Case study: an antibody Fv against a helix and loop of a bacterial regulator

The target is a post-transcriptional regulator from Erysipelotrichales, and the sequence shown may be only one domain of it. The binder is an antibody Fv, a heavy-chain and a light-chain variable domain. No laboratory binding measurements inform these pages: the structures and the outcomes alike are computed predictions. Residues are numbered sequentially along each chain as shown, not by an antibody numbering scheme.

Target sequence: MYSINRLPKDIHFLIHSKAFEFGNEGIQKIDAQDIKDYLYNVTWKNKSELEYCDIIDDIMSLSFSVVFDYLKTKVIIEAKNKNISDFNDLIFK

Starting design: VH: EVQLQQSGPELVKPGASVKMSCKASGYDFAFYDLHWVKQKPGQGLEWIGFIFELLEFRKYNEKFKGKATLTSDKSSSTAYMELSSLTSKDSAVYYCARDLLPGFALAYWGQGTTLTVSS VL: DVLMTQTPLSLPVSLGDQASISCRSSQSVLYTNGNNGLEWYLQKPGQSPKLLIYKGSNRFSGVPDRFSGSGSGTDFTLKISRVEAEDLGVYYCFQTLHFPPTFGGGTKLEIK

Modelled complex:
Amino acid sequence: MYSINRLPKDIHFLIHSKAFEFGNEGIQKIDAQDIKDYLYNVTWKNKSELEYCDIIDDIMSLSFSVVFDYLKTKVIIEAKNKNISDFNDLIFK
Amino acid sequence: EVQLQQSGPELVKPGASVKMSCKASGYDFAFYDLHWVKQKPGQGLEWIGFIFELLEFRKYNEKFKGKATLTSDKSSSTAYMELSSLTSKDSAVYYCARDLLPGFALAYWGQGTTLTVSS
Amino acid sequence: DVLMTQTPLSLPVSLGDQASISCRSSQSVLYTNGNNGLEWYLQKPGQSPKLLIYKGSNRFSGVPDRFSGSGSGTDFTLKISRVEAEDLGVYYCFQTLHFPPTFGGGTKLEIK
Repeated sequence: MYSINRLPKDIHFLIHSKAFEFGNEGIQKIDAQDIKDYLYNVTWKNKSELEYCDIIDDIMSLSFSVVFDYLKTKVIIEAKNKNISDFNDLIFK
Repeated sequence: EVQLQQSGPELVKPGASVKMSCKASGYDFAFYDLHWVKQKPGQGLEWIGFIFELLEFRKYNEKFKGKATLTSDKSSSTAYMELSSLTSKDSAVYYCARDLLPGFALAYWGQGTTLTVSS
Repeated sequence: DVLMTQTPLSLPVSLGDQASISCRSSQSVLYTNGNNGLEWYLQKPGQSPKLLIYKGSNRFSGVPDRFSGSGSGTDFTLKISRVEAEDLGVYYCFQTLHFPPTFGGGTKLEIK
């Protein structure tokens, strides 16, 4: 069991590799912090410890569309000043 | 009401470039994706890419990198697609479409712009 | 790219028949939250595509309840319980989970 609050260095490298895999051609790019934000606020929301293989699986299974929809919804809510319950409804299509 | 009004048909020669437009109304342009879709007769639909103006973000289908350039003008709520180095393979109808919030679901479509590349 | 295979390519029907169109993806389009990144569109002759179904089974606003989407993962079906003349055209499935999002090849619904 590993604490998600203190991820090993090789997991940090995996998250950066995932960000590179997503690649984009816009002015603003998805980076490792965006992926971490999704993992902590959605995938690992109610979790504190996971098996190492589950952490890898959760990162490797991420798709661009899932992470981008989360980021998009977050910035829309911030721009419109919406509350937390509206945010949760918008993220989960 | 949400409307997407596309520019008129284009007849161009091989090797030229063309820039077509999609003017949005009835919603806040910055808060929704604006997608582009190609349709050749008898070949179905191909997704080209999108712009999300709030983040100044653009993403392309790898197939269209180097062919299509997506831009927008927030003040006029207008999206543009430029197609370069045109060949007969680029002859098609091109659609713009807006998503539902949140996601890809392409709920609102322009009327299409017909591009004919002919020597 | 995820390949979306639609069957049949052409579906001749009589008005009032039930119609069933299949879409199969080369990879699962199921999100971890249980929703599917799968949409259905109808393109009538001379018109733009129109959204019918999103998330595999949700009808878009204004779409009649004779249209229903079902399936999960890799196998999806669009059913029309009683075909009307306005339903004729080409139906496309579209997956949105994997980049780039991809359309199926289309199914033409036409009169016998």

In the modelled starting complex, the heavy chain did most of the work. Its second CDR lay over a greasy helical face of the target: F50 and F57 met F64 and F68, F52 reached F68, K72, V75 and I76, L54 sat on V75 and I76, and L55 covered Q28, L71 and V75. The same CDR followed the target's loop, where E56 and R58 formed backbone-to-backbone hydrogen bonds with I27 and E25. Heavy-chain D33 and D99 formed salt bridges with the target's K72, while F31 rested on A79 and K80. The light chain contributed less: Y31 met V66, and the backbones of T96 and L97 hydrogen-bonded to S65.

Each variant below was built on the best design so far, and its substitutions were kept only if the variant was predicted to improve on that design.

1. The first variant carried heavy-chain D33→N + F50→Y. D33 had formed a salt bridge with the target's K72, and F50 had packed against F64 and F68. Following these substitutions, the complex with the target was predicted to be far less stable, and the starting design remained the best. The model gave no trustworthy placement for either new side chain. Losing a negative charge beside K72 and adding a polar hydroxyl near two phenylalanines could each have hurt, but the pair was not separated.

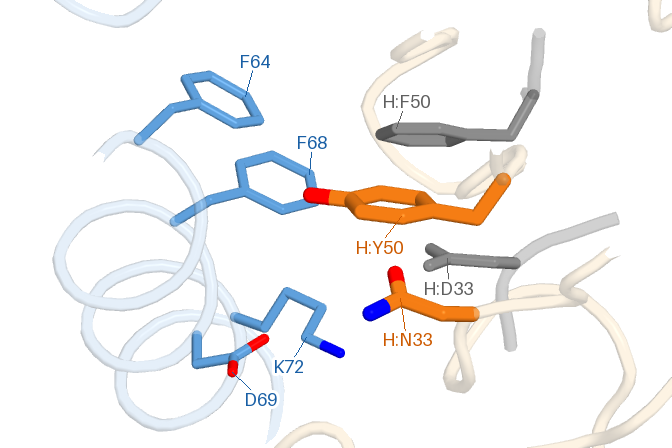
Heavy-chain D33→N + F50→Y near the target's F64, F68, D69 and K72, with the old side chains gray, the new ones orange and the target's residues blue. Throughout, dashed lines are the polar contacts of just the one model drawn; the text goes by what most predictions agree on, which may be fewer bonds.

2. Next came heavy-chain P102→T + light-chain F99→M. P102 had packed on the target's L90, and F99 had only grazed F64. Heavy-chain P102→T + light-chain F99→M was predicted to improve binding, and both substitutions were carried forward. M99 now packed on F64, probably because its flexible, nonpolar side chain suits a greasy neighbor. T102 made only slight contact with D69. Elsewhere, heavy-chain F57 gained I30, and heavy-chain F104 gained F64 and S65. Which substitution deserved the credit was not resolved.

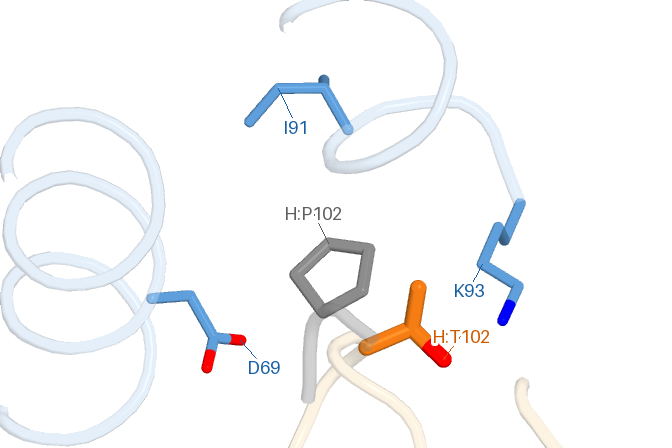
Heavy-chain P102→T near the target's D69, I91 and K93, with the old binder laid onto the new pose.

3. This variant combined heavy-chain F50→Y + L54→E. F50 lay against the target's F64 and F68, and L54 against V75 and I76. Tagged F50→Y + L54→E, the binder was now predicted to bind the target much less readily, so the best design so far was unchanged. Neither new residue could be placed with confidence. A charged glutamate facing valine and isoleucine is a likely source of trouble, though F50→Y was present too and may have shared in the loss.

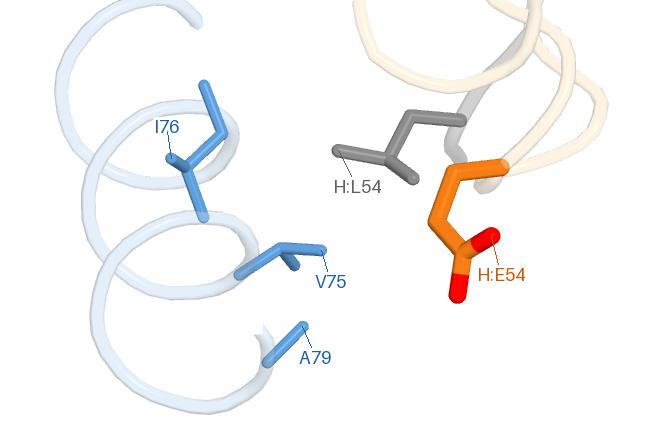
Heavy-chain L54→E near the target's V75, I76 and A79.

4. Heavy-chain F57→Y + light-chain L97→R followed. F57 had packed on the target's N24, I30, F64 and F68; L97 had packed on S63 and hydrogen-bonded to S65 through its backbone. Flag on F57→Y + L97→R: a predicted loss of affinity, plain but not extreme, and neither change was kept. Y57 held I30, F64 and F68, added Q28, and its side chain hydrogen-bonded to the backbone of F22. R97 reached the backbone of S61 but gave up both of L97's contacts, and light-chain Y31 gained a hydrogen bond to S65. The new polar contacts apparently did not repay what was lost.

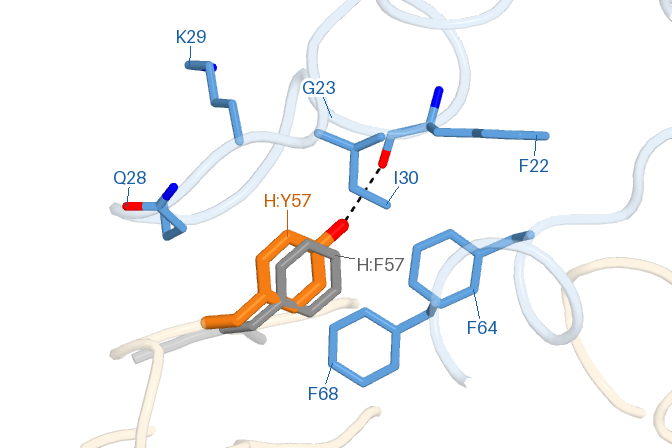
Heavy-chain F57→Y near the target's F22, G23, Q28, K29, I30, F64 and F68.

5. Two prolines were introduced, heavy-chain L101→P + light-chain Y31→P. L101 had made only marginal contact with the target's D69, K72 and I76, while Y31 had packed on V66. Following these substitutions, the complex with the target was predicted to be more stable, and both prolines joined the best design so far. P31 still packed on V66, P101 still skimmed D69 and K72, and heavy-chain F104 added F68. Proline's rigidity may have helped hold the loops in a suitable shape, but the contacts alone do not establish that.

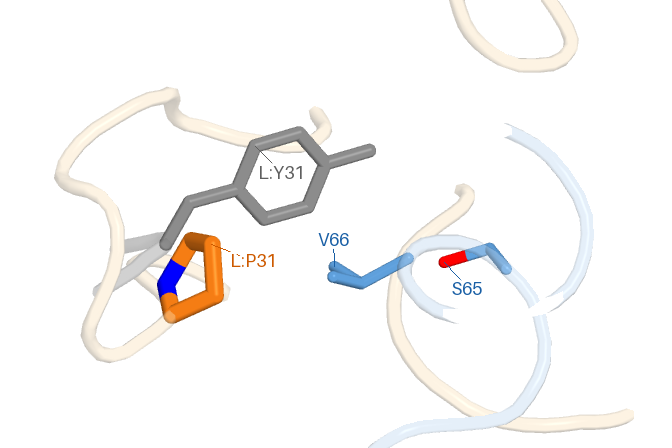
Light-chain Y31→P near the target's S65 and V66.

6. The next variant was heavy-chain E56→Q + F57→S. E56 had packed on the target's I27, and F57 on I30, F64 and F68. E56→Q + F57→S was predicted to weaken binding greatly, and the best design so far stood. Q56 kept its place on I27, whereas S57 retained only F68. Heavy-chain L54 also lost A79, and heavy-chain K65 lost its salt bridge with E25. The small, polar serine probably left much of the greasy surface uncovered, although E56→Q cannot be cleared of blame.

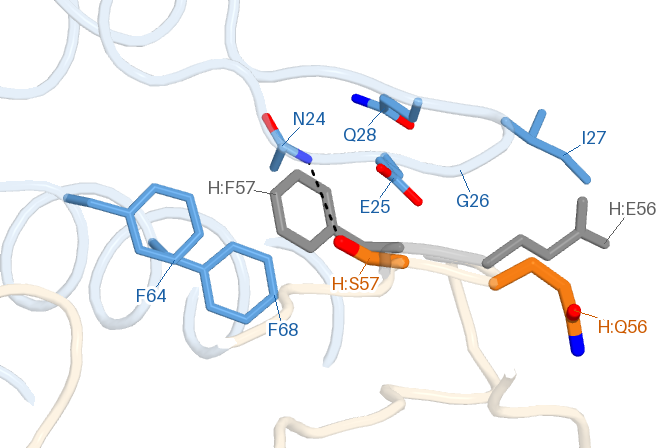
Heavy-chain E56→Q + F57→S near the target's N24, E25, G26, I27, Q28, F64 and F68.

7. Heavy-chain F52→M + F57→S was tried next. F52 had spanned the target's F68, K72, V75 and I76, and F57 had covered I30, F64 and F68. Tagged F52→M + F57→S, the binder was now predicted to bind the target far less readily, and neither substitution was retained. No reliable pose emerged from which to read the new contacts. The variant removed two aromatic rings from the greasy patch at once, a probable reason for the loss, but their separate costs remain unknown.

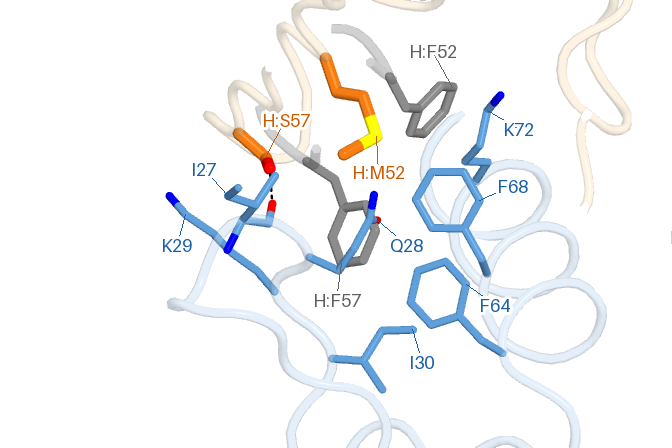
Heavy-chain F52→M + F57→S near the target's I27, Q28, K29, I30, F64, F68 and K72.

8. Three heavy-chain positions changed together: L54→V + R58→L + T102→Y. L54 had packed on the target's V75, I76 and A79; R58 had lightly touched E25, G26 and I27; T102 had just reached D69. Flag on L54→V + R58→L + T102→Y: a predicted loss of affinity, and the best design so far was not replaced. V54 kept only V75, and heavy-chain F52 lost I76. L58 packed on G26, while Y102 gained nothing firm. Valine's shorter side chain plausibly covered less of the helix, though three changes were in play.

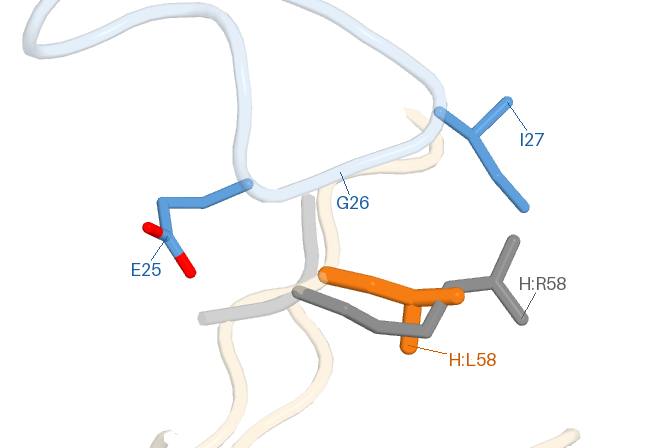
Heavy-chain R58→L near the target's E25, G26 and I27.

9. Here the substitutions were heavy-chain D33→Y + R58→F + T102→G. D33 had packed on the target's K72 and formed a salt bridge with it; R58 had skirted E25, G26 and I27; T102 had barely met D69. Following these substitutions, the complex with the target was predicted to be much less stable, and none was adopted. The model could not settle on a dependable arrangement. Replacing a small acid with a bulky, uncharged tyrosine beside K72 may have contributed, but the other two changes prevent a firm assignment.

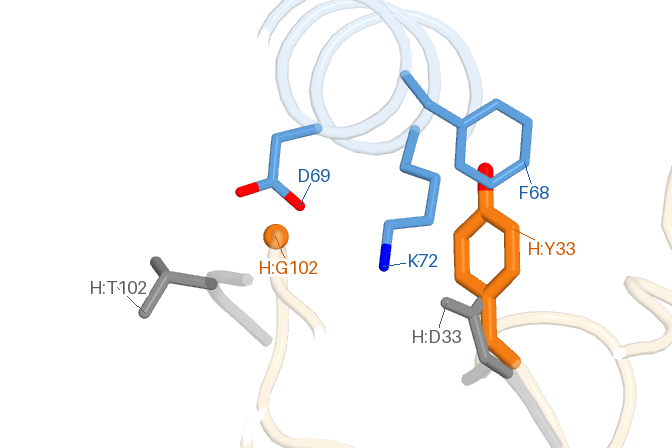
Heavy-chain D33→Y + T102→G near the target's F68, D69 and K72, with the variant laid onto the earlier design's pose.

10. This variant held heavy-chain F31→I + L54→Q + light-chain L97→I. F31 had packed on the target's I76, A79 and K80, L54 on V75, I76 and A79, and L97 on S63, with a backbone hydrogen bond to S65. Heavy-chain F31→I + L54→Q + light-chain L97→I was predicted to weaken binding, and the best design so far was kept. I31 retained only I76 and Q54 only V75; light-chain I97 held S63 but lost the bond to S65. Heavy-chain F52 also lost I76. Thinner nonpolar coverage of the helix is a reasonable explanation for the combined result.

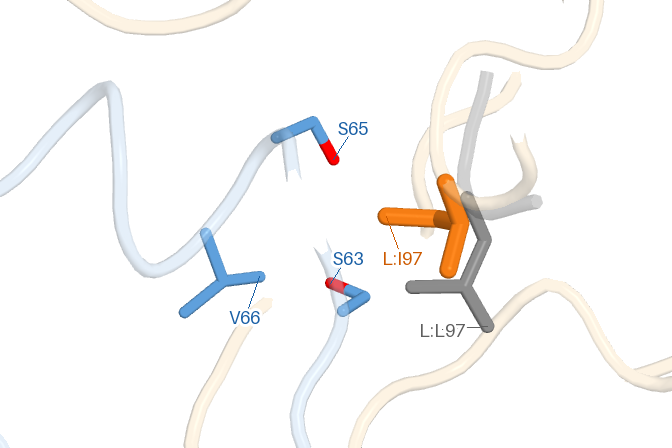
Light-chain L97→I near the target's S63, S65 and V66.

11. Heavy-chain K59→L + light-chain L97→E + M99→L came next. K59 had packed on the target's F64 while its side chain hydrogen-bonded to the backbone of F22. L97 had met S63 and S65, and M99 had packed on F64. Tagged with these three substitutions, the binder was now predicted to bind the target less readily, and all three were dropped. L59 kept F64 but lost the hydrogen bond, which a leucine side chain cannot make. E97 scarcely met S63 and lost S65, while L99 held F64 and added I27. Heavy-chain K65 also lost its contacts with E25, and F57 lost I30, so the loss cannot be pinned on one change.

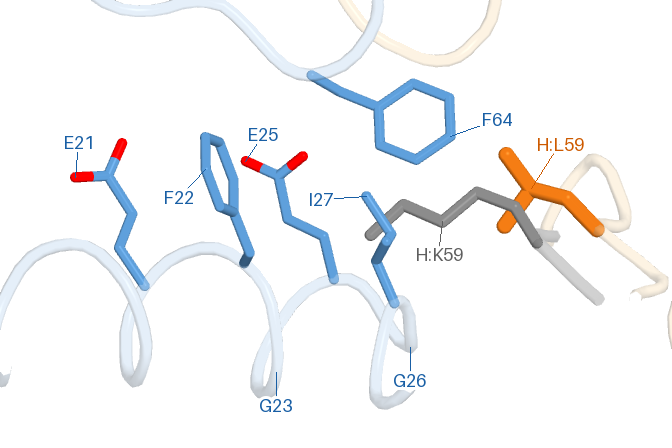
Heavy-chain K59→L near the target's E21, F22, G23, E25, G26, I27 and F64.

12. The next set was heavy-chain D33→N + F57→L + light-chain T32→P. D33 had its salt bridge with the target's K72, F57 packed on I30, F64 and F68, and T32 only brushed S61. Flag on D33→N + F57→L + T32→P: a predicted affinity gain, and all three substitutions entered the best design so far. N33 now packed on F68, L57 kept F68 alone, and P32 still brushed S61. The backbone of heavy-chain P101 gained a hydrogen bond to K72, while L54 lost A79. With a salt bridge and some packing gone, these contacts do not fully explain the gain.

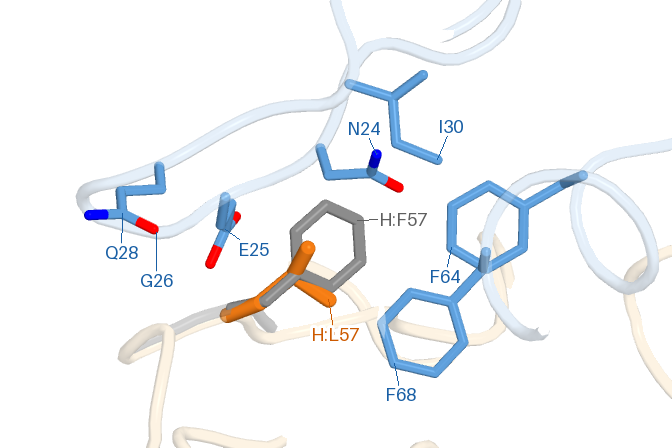
Heavy-chain F57→L near the target's N24, E25, G26, Q28, I30, F64 and F68.

13. Heavy-chain K59→R + G103→D was then tested. K59 had packed on the target's N24 and F64, and the backbone of G103 had hydrogen-bonded to D69. Following these substitutions, the complex with the target was predicted to be far less stable, and the best design so far held its place. R59 kept F64 and its side chain hydrogen-bonded to the backbone of F22. D103 barely met D69 and lost the backbone bond. Two negative charges close together would be expected to repel, making G103→D a likely contributor, though not a proven one.

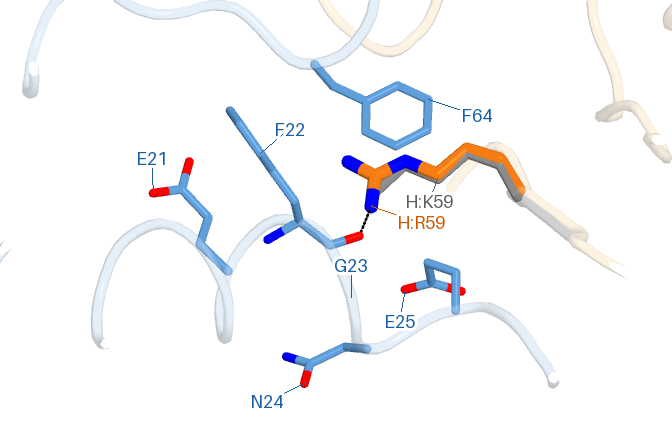
Heavy-chain K59→R near the target's E21, F22, G23, N24, E25 and F64.

14. Heavy-chain K59→N + light-chain T96→H followed. K59 had lain against the target's N24 and F64, and T96 had lightly touched S65. K59→N + T96→H was predicted to weaken binding, and neither was carried forward. The side chain of N59 hydrogen-bonded to the backbone of E25, and N59 packed on I27 instead of F64; H96 still only touched S65. Heavy-chain L57 gained I27 and K29, but R58 lost its backbone bond to E25, Y60 lost E25 and F104 lost S65. The shorter asparagine perhaps could not cover F64 as lysine had.

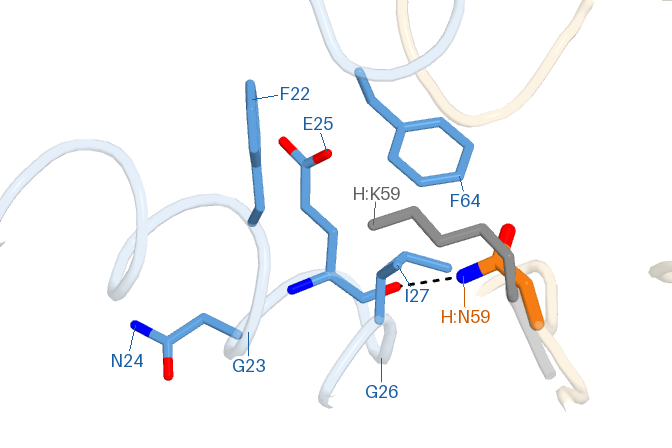
Heavy-chain K59→N near the target's F22, G23, N24, E25, G26, I27 and F64.

15. Three heavy-chain residues were replaced in F31→L + N33→R + L55→P. F31 had packed on the target's I76, A79 and K80, N33 on F68, and L55 on Q28, L71 and V75. Tagged F31→L + N33→R + L55→P, the binder was now predicted to bind the target much less readily, leaving the best design so far intact. No new contact could be read with confidence. An arginine at position 33 would bring positive charge toward K72, a plausible liability, but the other substitutions may have mattered as much.

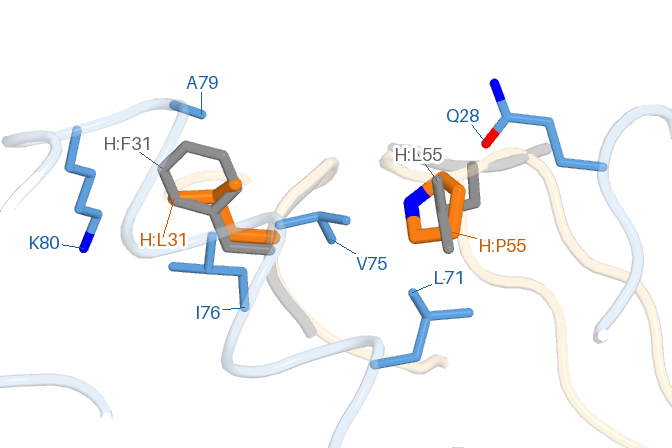
Heavy-chain F31→L + L55→P near the target's Q28, L71, V75, I76, A79 and K80, with the variant laid onto the earlier design's pose.

16. This variant paired heavy-chain R58→I + light-chain L38→F. R58 had packed on the target's E25 and shared a backbone-to-backbone hydrogen bond with it; L38 had no lasting contact with the target. Flag on R58→I + L38→F: a predicted no-op for affinity, or close to it, so the best design so far was retained. I58 kept both the packing and the backbone bond, and F38 remained without steady contact. The backbone of light-chain L97 gained a hydrogen bond to S63. Preserving the backbone bond probably made the side chain at position 58 less critical.

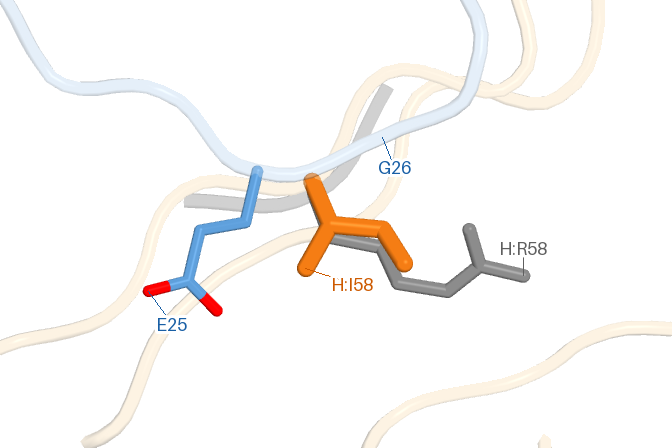
Heavy-chain R58→I near the target's E25 and G26.

17. Next were heavy-chain L55→P + L57→V + light-chain M99→L. L55 had packed on the target's Q28, L71 and V75, L57 on F68, and M99 on F64. Following these substitutions, the complex with the target was predicted to be far less stable, and none was kept. P55 lost L71, while V57 held F68 and added N24 and Q28. L99 still packed on F64. Heavy-chain E56 formed a backbone-to-backbone hydrogen bond with Q28, but N33 lost F68. Reduced nonpolar cover at position 55 may have contributed; the contacts do not account for so large a loss.

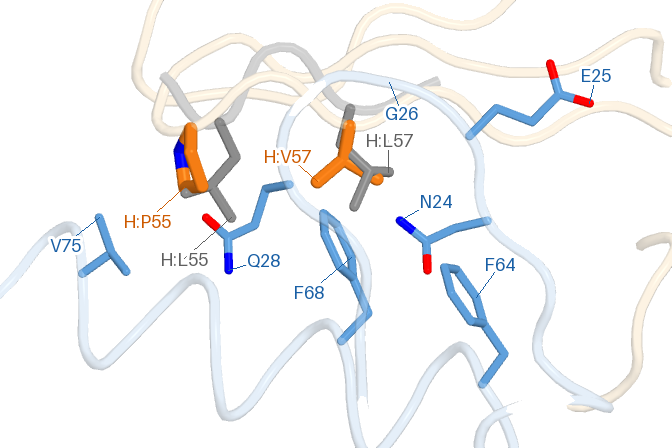
Heavy-chain L55→P + L57→V near the target's N24, E25, G26, Q28, F64, F68 and V75.

18. Heavy-chain F31→L + R58→W was the next variant. F31 had packed on the target's I76, A79 and K80, and R58 had both packed on E25 and bonded to it backbone to backbone. F31→L + R58→W was predicted to have almost no effect on binding, and the best design so far was not displaced. L31 kept only I76. W58 preserved both contacts with E25 and added G26, and the backbone of light-chain L97 gained a hydrogen bond to S63. The broader tryptophan may have offset the thinner cover at position 31.

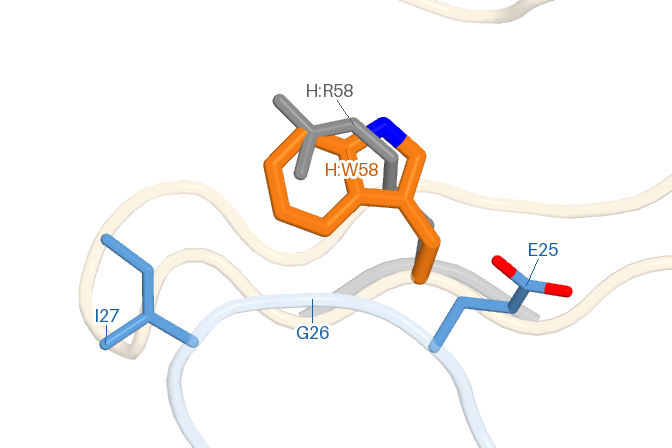
Heavy-chain R58→W near the target's E25, G26 and I27.

The best design overall was therefore the one reached with the twelfth variant. It differed from the start by heavy-chain D33→N, F57→L, L101→P and P102→T and light-chain Y31→P, T32→P and F99→M. It was predicted to bind far better than the starting design, with moderate confidence in its modelled interface.

Final design: VH: EVQLQQSGPELVKPGASVKMSCKASGYDFAFYNLHWVKQKPGQGLEWIGFIFELLELRKYNEKFKGKATLTSDKSSSTAYMELSSLTSKDSAVYYCARDLPTGFALAYWGQGTTLTVSS VL: DVLMTQTPLSLPVSLGDQASISCRSSQSVLPPNGNNGLEWYLQKPGQSPKLLIYKGSNRFSGVPDRFSGSGSGTDFTLKISRVEAEDLGVYYCFQTLHMPPTFGGGTKLEIK

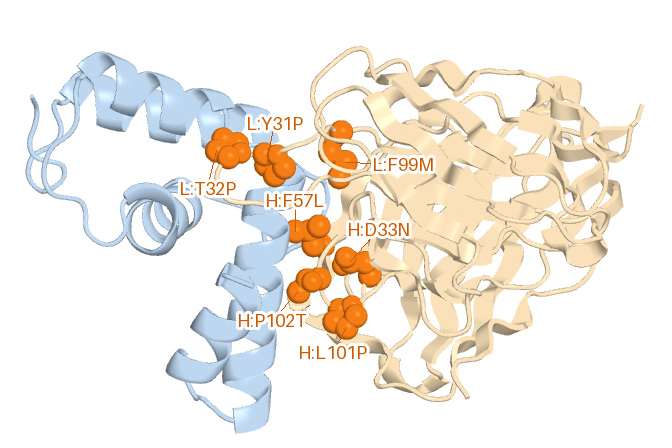
The whole final complex, with the target pale blue, the binder pale orange, and the side chains that differ from the start shown as orange spheres.

What this target wants from a binder, as far as the predictions show, is a nonpolar heavy-chain surface over the helix residues F64, F68, L71, V75 and I76. They favor phenylalanine at heavy-chain 50 and 52 and leucine at 54 and 55. Every variant that altered one of these positions was predicted to be worse, although always with other changes present. Charge or added polarity at 50 or 54, and proline at 55, are best avoided. At 57, leucine belonged to an improved variant, while tyrosine, serine and valine appeared only in weaker ones. At 31, phenylalanine gave the broadest cover, but leucine was tolerated alongside R58→W.

Beside K72, the predictions favor a small, polar residue at heavy-chain 33. Asparagine failed alongside F50→Y yet succeeded in a later combination, so its value depended on context; tyrosine and arginine there accompanied large losses. Along the target's loop, lysine at 59 is the safest choice, since leucine, arginine and asparagine all came with losses. At 58, the backbone bond to E25 seems to matter more than the side chain: isoleucine and tryptophan kept it with little predicted change. Glycine at 103 is favored near D69, where an added acid is a risk.

On the light chain, leucine at 97 is favored for its contact with S63 and its backbone bond to S65, which arginine, isoleucine and glutamate all lost. Methionine at 99 suits F64, and proline at 31 keeps contact with V66. Because nearly every lesson comes from combined substitutions, each is best treated as a predicted preference to be tested one change at a time.